Biochemist: The target is a type II toxin-antitoxin system RelE/ParE family toxin from an Anaerolineae bacterium: MAGYKVVLSKRASKGLARLSPAARRTAEQVIETYLTTTPLTPIPGKTKRLRGKLAYLMQYDLSYGDRLWYWVDQAEHKVYIEYIGPHP

The starting binder is a nanobody: QVQLAESGGGLVQAGGSLRLSCAASGRTSSIRIMGWFRQAPGKERDFVAGIFVSDGETYYADSVKGRFTITRDNYKNTLYLQMDSLKPEDTAVYYCKGLEPRPYDPTGENVWGQGTLVTVSS

This is the structural model for those sequences.
């Protein structure tokens, strides 16, 4: 099974660059491993669906109160990251 | 609910330019990603370019970087692909795509246009 290609919005890219070095390494690992391989498999305690108008988004809880918001084009094997950073 | 209609395809000589348009109609406010794909005869459909509706960030296949430009007119709900420095290997049917979220589902659903043929002669 081919893996997923991960694509960041402008906000997500800026958010990633503004993370502390440790948080950025964690986010990059999540992108390169979990999101590239099994982005639709929930991880208890780490991933959850957002609510309301954002219910199409999943949140991955990063270190230090930061989070990553993403959703998936399963047919084209792409993951879109809309936000990375602290609670907005 | 969402309909996509491409236009602007045609025959052009190598080195030439074309601009493709994709008019989106219907319930377009749910679309979060738009993009262009292409399919050459006997090949799989390949990604060309995409754009985040949320903030306008664009991304491209390596084979078209620097030659193609995707833009979106939010007011007209129209997606464009400016294709410059065209090569014979760019010959394909070009498809407009929209990706909309499913309610309460982290996956999206693709909406496709019917395609427009671009032929680049040598």
């Amino acid at each position: 099974m081919a893996g997923y290609k991960v694509v960041l919005s402008k906000r997500a890219s800026k958010g990633l660059a503004r993370l502390s070095p440790a948080a950025r390494r964690t986010a990059e690992q999540v992108i390169e491993t979990y999101l590239t391989t099994t982005p639709l498999t929930p991880i208890p305690g780490k991933t959850k669906r957002l609510r309301g108008k954002l219910a199409y988004l999943m949140q991955y809880d990063l270190s230090y109160g930061d989070r990553l918001w993403y959703w998936v084009d399963q047919a084209e094997h792409k993951v879109y990251i809309e936000y990375i950073g602290p609670h907005p | 609910q969402v309909q996509l209609a491409e236009s602007g395809g045609g025959l052009v000589q190598a080195g030439g330019s074309l601009r493709l348009s994709c008019a989106a109609s219907g319930r377009t406010s749910s679309i979060r990603i738009m993009g262009w794909f292409r399919q050459a005869p006997g090949k799989e459909r390949d990604f060309v370019a995409g754009i985040f509706v949320s903030d306008g960030e664009t991304y491209y296949a390596d084979s078209v970087k620097g030659r193609f430009t995707i833009t979106r007119d939010n007011y007209k709900n129209t997606l464009y692909l400016q294709m410059d420095s065209l090569k014979p290997e760019d010959t394909a049917v070009y498809y407009c795509k929209g990706l909309e979220p499913r309610p309460y589902d982290p996956t999206g659903e693709n909406v496709w246009g019917q395609g427009t043929l671009v032929t680049v002669s040598s």

How does it sit?

Structural biologist: All structures and outcomes here are computational predictions, not measurements. Numbering is sequential along each chain, with no antibody scheme. The binder's CDR1 residues R32 and I33 and CDR3 residues L99 and P101 cover an aromatic patch formed by the target's Y56, W71 and Y80. CDR2 lies against target residues V7 to R11, Y80 and E82, while framework F37 meets the target's E76. This design is our initial reference.

Biochemist: What's the verdict on P101V?

Structural biologist: Strongly unfavourable, with much weaker predicted binding. The binder's P101 rests against the target's Y56 and W71, but with valine there is no reliable placement for the nanobody. Proline's ring both stacks well on aromatics and restrains the backbone, so valine may sacrifice fit and loop shape together.

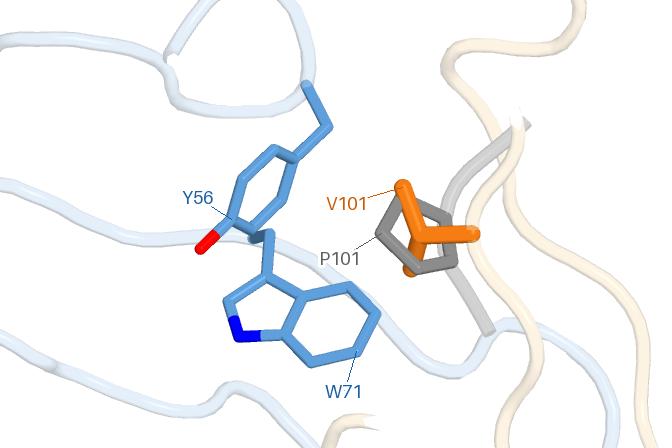
P101V overlaid on the reference pose near target Y56 and W71, with the old side chain gray, the new one orange and target residues blue. Only one of the repeated predictions is pictured each time, with dashes for its possible hydrogen bonds; some don't hold up in repeat predictions, and the text doesn't count them.

Biochemist: In the model, does F52E/R102K tighten or loosen the complex?

Structural biologist: It loosens the modelled complex greatly, leaving the pose uncertain. The binder's F52 nestles among the target's V7, L8, S9, Y80 and E82, whereas R102 has no steady partner. Glutamate would replace that ring with a negative charge near E82, a plausible cause, though neither substitution is tested alone.

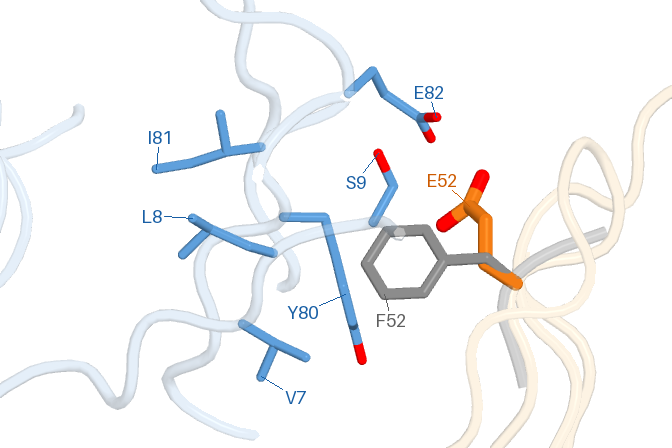
F52E overlaid on the reference pose near target V7, Y80 and E82.

Biochemist: How does L99Y/P101L/G108R alter the interaction?

Structural biologist: The predicted interaction is greatly diminished, with no dependable pose. The binder's L99 fits against the target's W71, D73 and Y80, where tyrosine may be too bulky. The P101 ring goes too, and G108, which has no stable contact, gains a long charged side chain. Any could contribute.

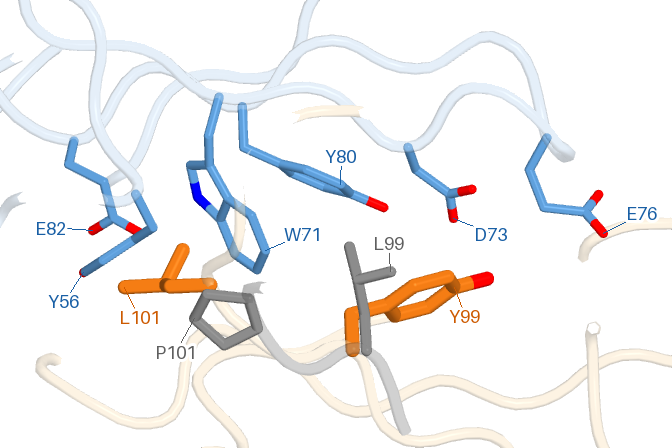
L99Y and P101L overlaid on the reference pose near target Y56, W71 and Y80.

Biochemist: Is K97G/L99I/Y104R an improvement or a regression?

Structural biologist: A large predicted regression, without a settled binding mode. Glycine removes the salt bridge from the binder's K97 to the target's D73, and isoleucine changes the shape offered to W71 and Y80. Arginine at 104 could also repel the target's R49, which the tyrosine only grazes.

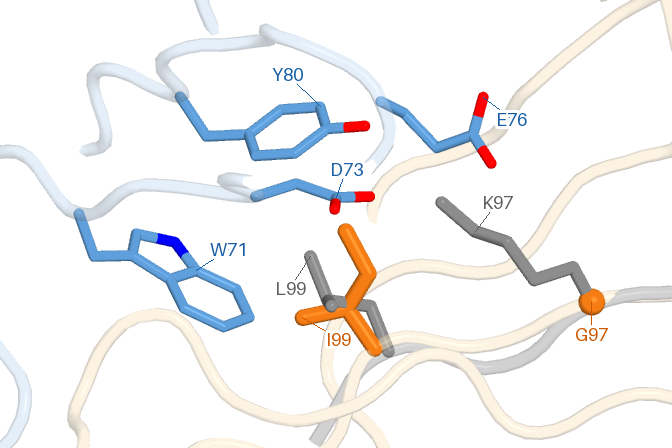
K97G and L99I overlaid on the reference pose near target W71, D73 and Y80.

Biochemist: What's the verdict on F52I/D105N?

Structural biologist: Very unfavourable in the prediction, and the pose is unresolved. The binder's D105 has no steady contact, so suspicion falls on 52. Isoleucine is hydrophobic but may not fill the space between the target's V7 and Y80 as a flat ring does.

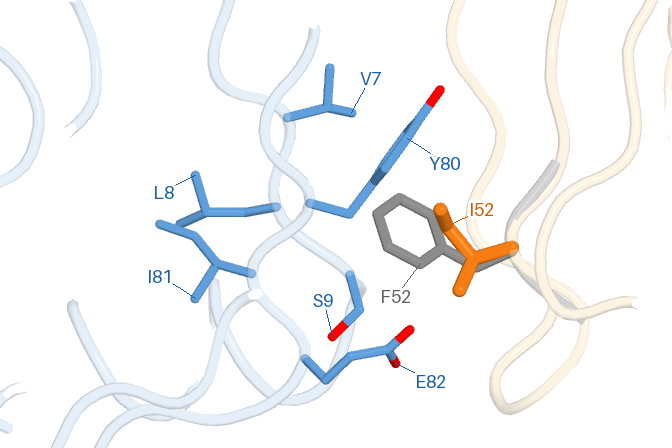
F52I overlaid on the reference pose near target V7, S9 and Y80.

Biochemist: Does I33V/F52Y/L99I tighten or loosen the complex?

Structural biologist: It loosens it sharply in the model, and no convincing pose emerges. Each substitution looks conservative, but all three binder positions touch the target's Y80. Shortening one side chain, adding a hydroxyl to another and rebranching the third may together spoil a close fit.

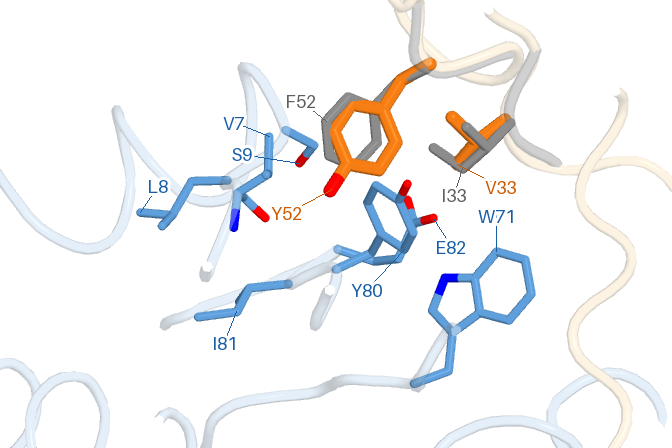
I33V and F52Y overlaid on the reference pose near target V7, W71 and Y80.

Biochemist: What does P103Q/E109R do to the interaction?

Structural biologist: The predicted interaction is enhanced, and this becomes the reference. Neither original residue has a steady contact. The binder's Q103 now brushes the target's R49 and A55, R109 still has no fixed partner, and T107 newly leans on the target's Q74. CDR3 may be settling differently, but I can't credit either substitution individually.

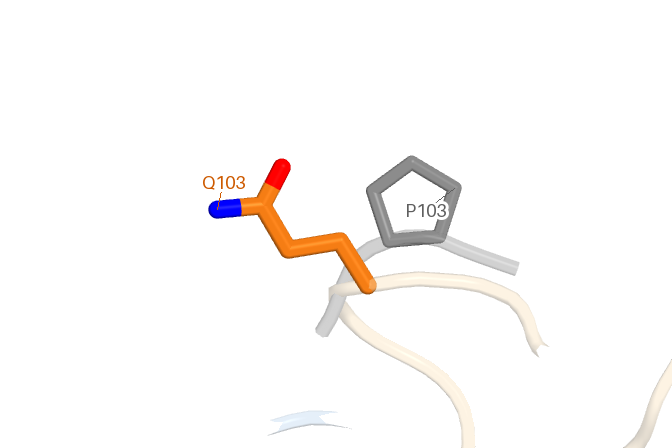
P103Q, with no target residue close enough to draw.

Biochemist: Is P101F/Y104K better or worse than that reference?

Structural biologist: Far worse by prediction, with no trustworthy pose. Phenylalanine is another replacement for the binder's P101 against the target's Y56 and W71. In the reference, the backbone of binder Y104 hydrogen-bonds to the target's R49, and lysine would bring a like charge nearby.

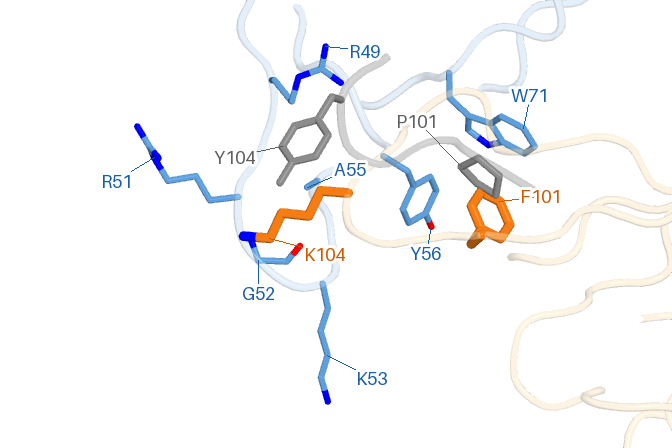
P101F and Y104K overlaid on the reference pose near target R49, Y56 and W71.

Biochemist: What's the verdict on D105T?

Structural biologist: Favourable: predicted binding improves, and we carry it forward. Either residue only skims the target's R49. Meanwhile, the binder's R32 loses contact with the target's Y56, and its S54 and D55 lose hydrogen bonds to E82 and S9, respectively. The contacts don't explain this gain.

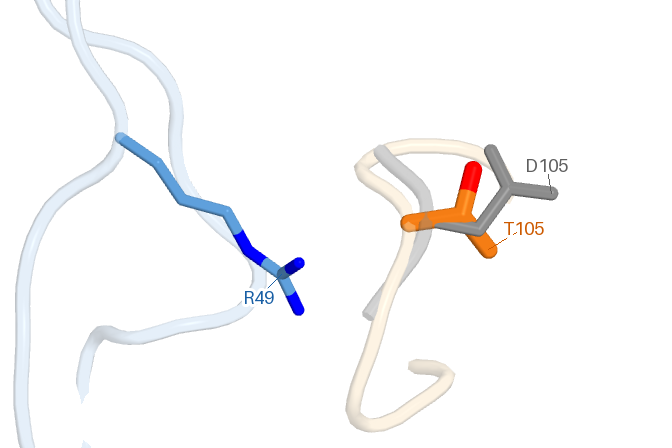
D105T beside target R49.

Biochemist: Does D55H/Y59H/G108T tighten or loosen the complex?

Structural biologist: It loosens the predicted complex severely, leaving its geometry in doubt. The binder's D55 hydrogen-bonds to the backbone of the target's K10 and R11, where a carboxylate suits the start of a helix. Y59 lies against the target's V7 and Y80, hydrogen-bonding to the latter. G108 by now pairs backbone to backbone with the target's V72, where threonine could crowd it. All three are put at risk together.

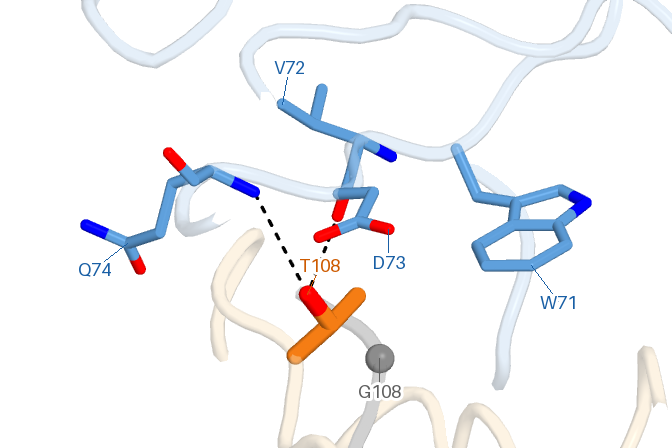
G108T near target W71, V72, D73 and Q74.

Biochemist: How does I33M/F52K change the interaction?

Structural biologist: It is expected to be much diminished, and the nanobody has no clear placement. The binder's I33 touches the target's Y80, and methionine is a more flexible substitute. Lysine at 52 could in principle pair with the target's E82, but probably cannot replace the ring's broad packing.

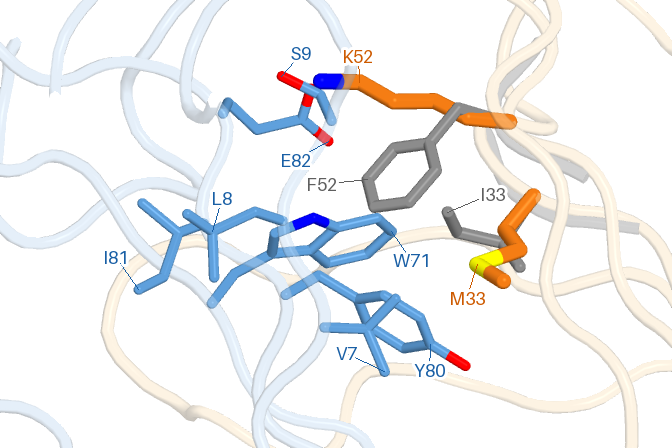
I33M and F52K overlaid on the reference pose near target V7, Y80 and E82.

Biochemist: Is L99H/P106T an improvement or a regression?

Structural biologist: A predicted regression. The binder's H99 keeps contact with the target's W71 and D73 and adds a hydrogen bond to D73, but loses Y80. T106 merely brushes Q74, giving up proline's contact with M58 and backbone bond to V72. The binder's Y104, T107 and G108 also let go of R49, V72's other partner site aside, with T107 leaving L40 and G108 leaving V72. The contacts lost with D105T return, but apparently cannot make up for this CDR3 release.

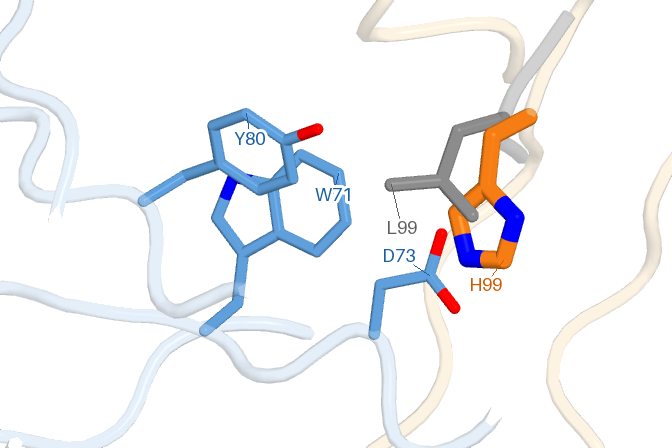
L99H near target W71, D73 and Y80.

Biochemist: What's the verdict on Q103P/T105S/N110S?

Structural biologist: Favourable: modelled binding improves, making this the reference. The restored P103 loses glutamine's backbone bond to the target's R49, and S105 lightly touches R49 and Y56. S110 gives up asparagine's hydrogen bond to the target's D73. The binder's P106, however, gains contact with the target's L40. Better seating of the loop may outweigh the lost bonds, though no substitution is isolated.

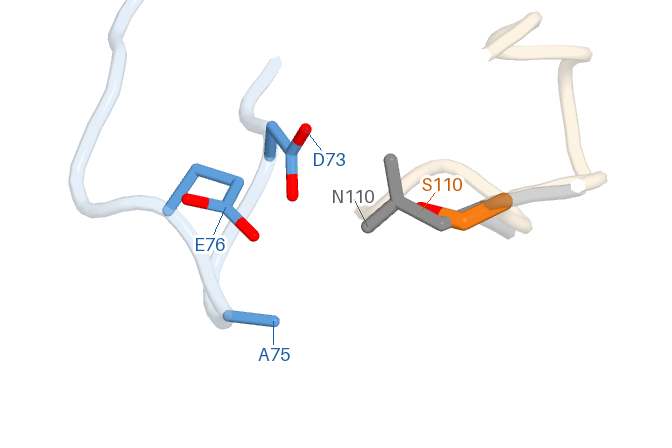
N110S near target D73, A75 and E76.

Biochemist: Does R32Q tighten or loosen the complex?

Structural biologist: It loosens it greatly in the prediction, and the pose becomes unreliable. The binder's R32 lies against the target's W71. Arginine's long chain and flat, charged tip suit a tryptophan ring, and shorter, neutral glutamine probably cannot match them.

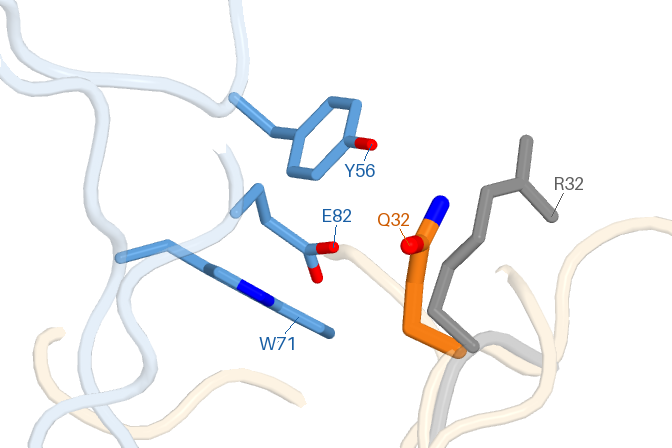
R32Q overlaid on the reference pose near target Y56, W71 and E82.

Biochemist: How does I33L/E100R affect the interaction?

Structural biologist: The computed interaction is greatly diminished. Leucine at binder position 33 still meets the target's W71 and Y80, and position 100 still only grazes W71. The contacts don't account for the drop; subtler packing or the charge reversal might.

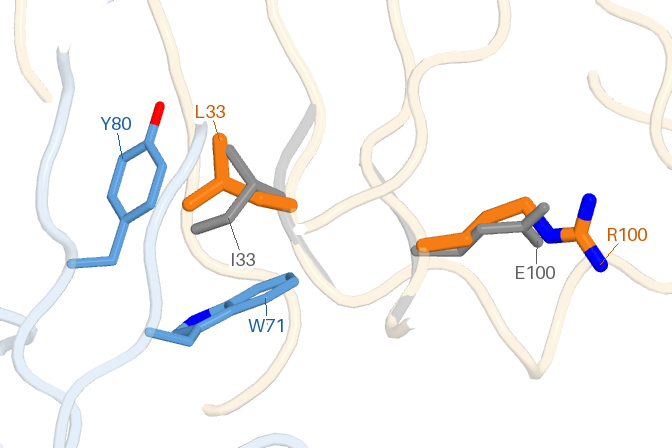
I33L and E100R near target W71 and Y80.

Biochemist: Is R32S/P106T/G108S a step forward or back?

Structural biologist: A large step back in the model. The binder's S32 still touches the target's W71, though with a much smaller side chain. T106 keeps L40 but loses M58, and both 106 and 108 lose their backbone bonds to V72. Y104 releases R49 and T107 releases L40. Gains elsewhere, including a salt bridge from the binder's K97 to the target's E76, seem unable to compensate.

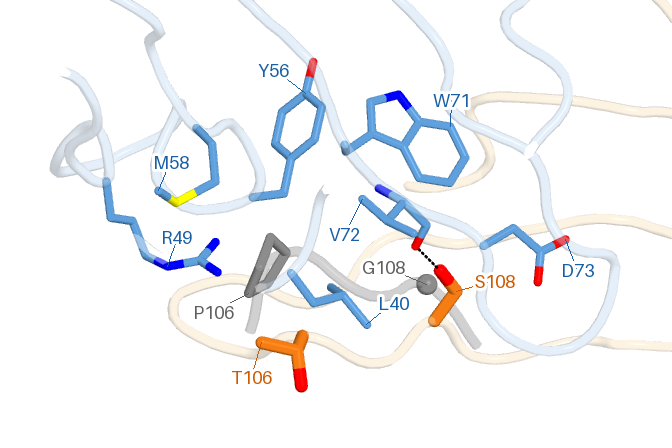
P106T and G108S near target L40, M58 and V72.

Biochemist: What's the verdict on I33V/E100L/R102N?

Structural biologist: Strongly unfavourable for predicted binding. The binder's V33 keeps the target's Y80 but loses W71, as does P101, while L100 remains peripheral. New hydrogen bonds run from N102's backbone to the target's R49 and from R32 to Y56. Thinner coverage of W71 may matter more than those additions.

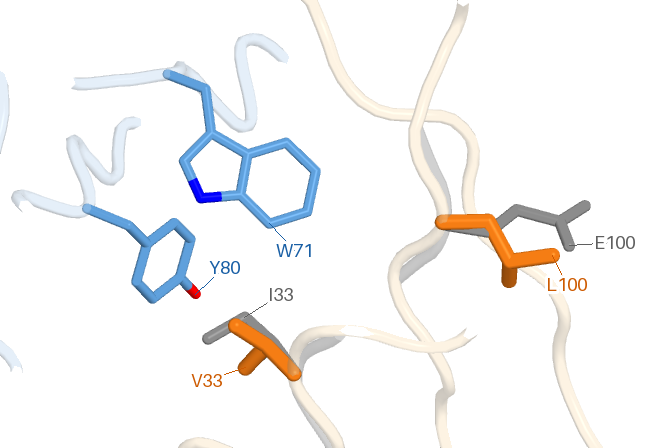
I33V and E100L near target W71 and Y80.

Biochemist: Does I33V/R102N/S110E tighten or loosen the complex?

Structural biologist: It loosens the modelled complex substantially. This time the binder's V33 retains both W71 and Y80, yet P101 again comes off W71 while N102's backbone bonds to R49. The shared substitutions may be shifting the loop. E110 also sits near the target's acidic D73 and E76, where repulsion is likely.

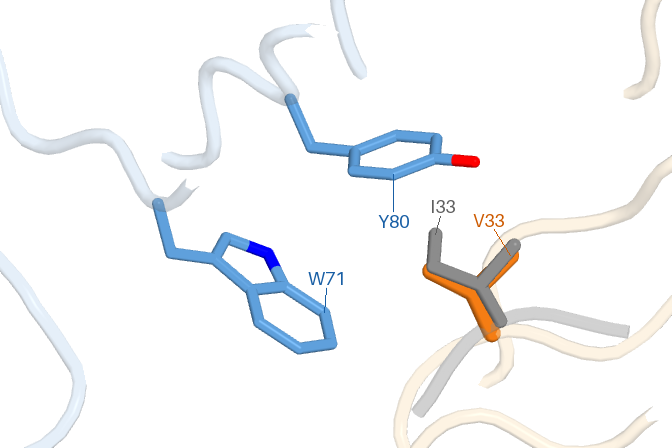
I33V near target W71 and Y80.

Biochemist: What does P106F do to the interaction?

Structural biologist: It leaves the predicted interaction about the same, so the reference stands. Phenylalanine keeps proline's contacts with the target's L40 and M58 and the backbone bond to V72, and reaches R49, Y70 and the body of V72. The binder's T107 loses L40, which may offset that wider reach.

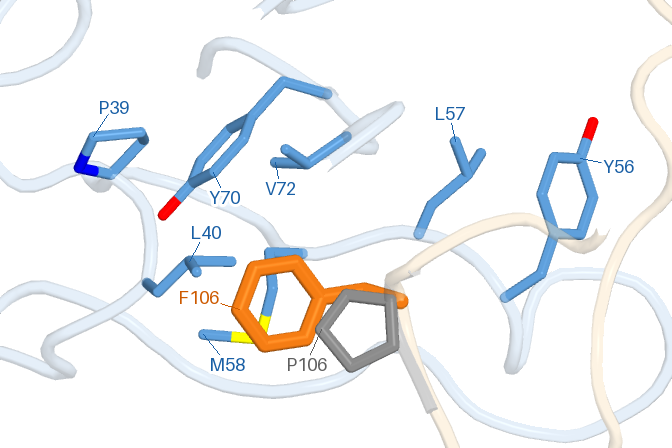
P106F near target L40, M58, Y70 and V72.

Biochemist: Which design comes out best overall?

Structural biologist: The one carrying D105S/E109R/N110S relative to the start: QVQLAESGGGLVQAGGSLRLSCAASGRTSSIRIMGWFRQAPGKERDFVAGIFVSDGETYYADSVKGRFTITRDNYKNTLYLQMDSLKPEDTAVYYCKGLEPRPYSPTGRSVWGQGTLVTVSS

Its predicted binding is far better than the starting design's, and its modelled interface is confident. None of those three side chains is a main contact, so they may help indirectly, by seating CDR3 against the target.

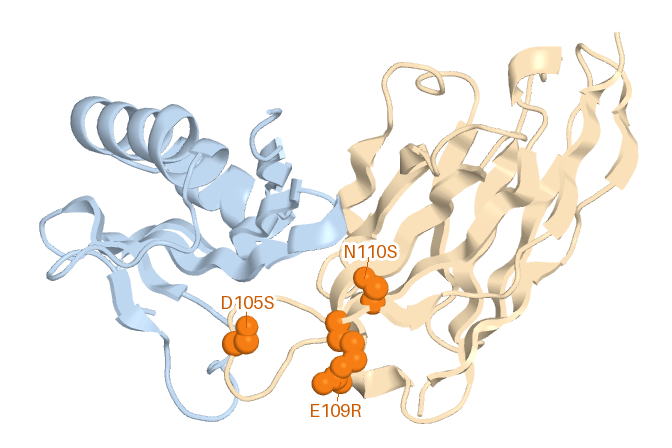
The final complex, with the target pale blue, the binder pale orange and side chains differing from the start as orange spheres.

Biochemist: So what does this target want from a binder?

Structural biologist: The predictions favour close coverage of the target's Y56, W71 and Y80, using arginine at binder position 32, isoleucine at 33, leucine at 99 and proline at 101. Single substitutions support R32 and P101 directly; the other two rest on combined changes, as does the case for keeping F52 and Y59 against the target's V7 and Y80, D55 at the K10/R11 backbone, and K97 opposite D73.

They also favour a CDR3 whose backbone bonds to the target's R49 through 104, and to V72 through 106 and 108. That goes with glycine at 108 and a hydrophobic ring at 106, proline or phenylalanine, against L40 and M58. Small neutral residues fit at 105 and 110.

The predictions argue against reshaping the residues over the aromatic patch, even conservatively, against threonine at 106, and probably against an acid near the target's D73 and E76. Above all, they do not reward extra hydrogen bonds that come at the expense of packing on W71 or the backbone pairing with V72.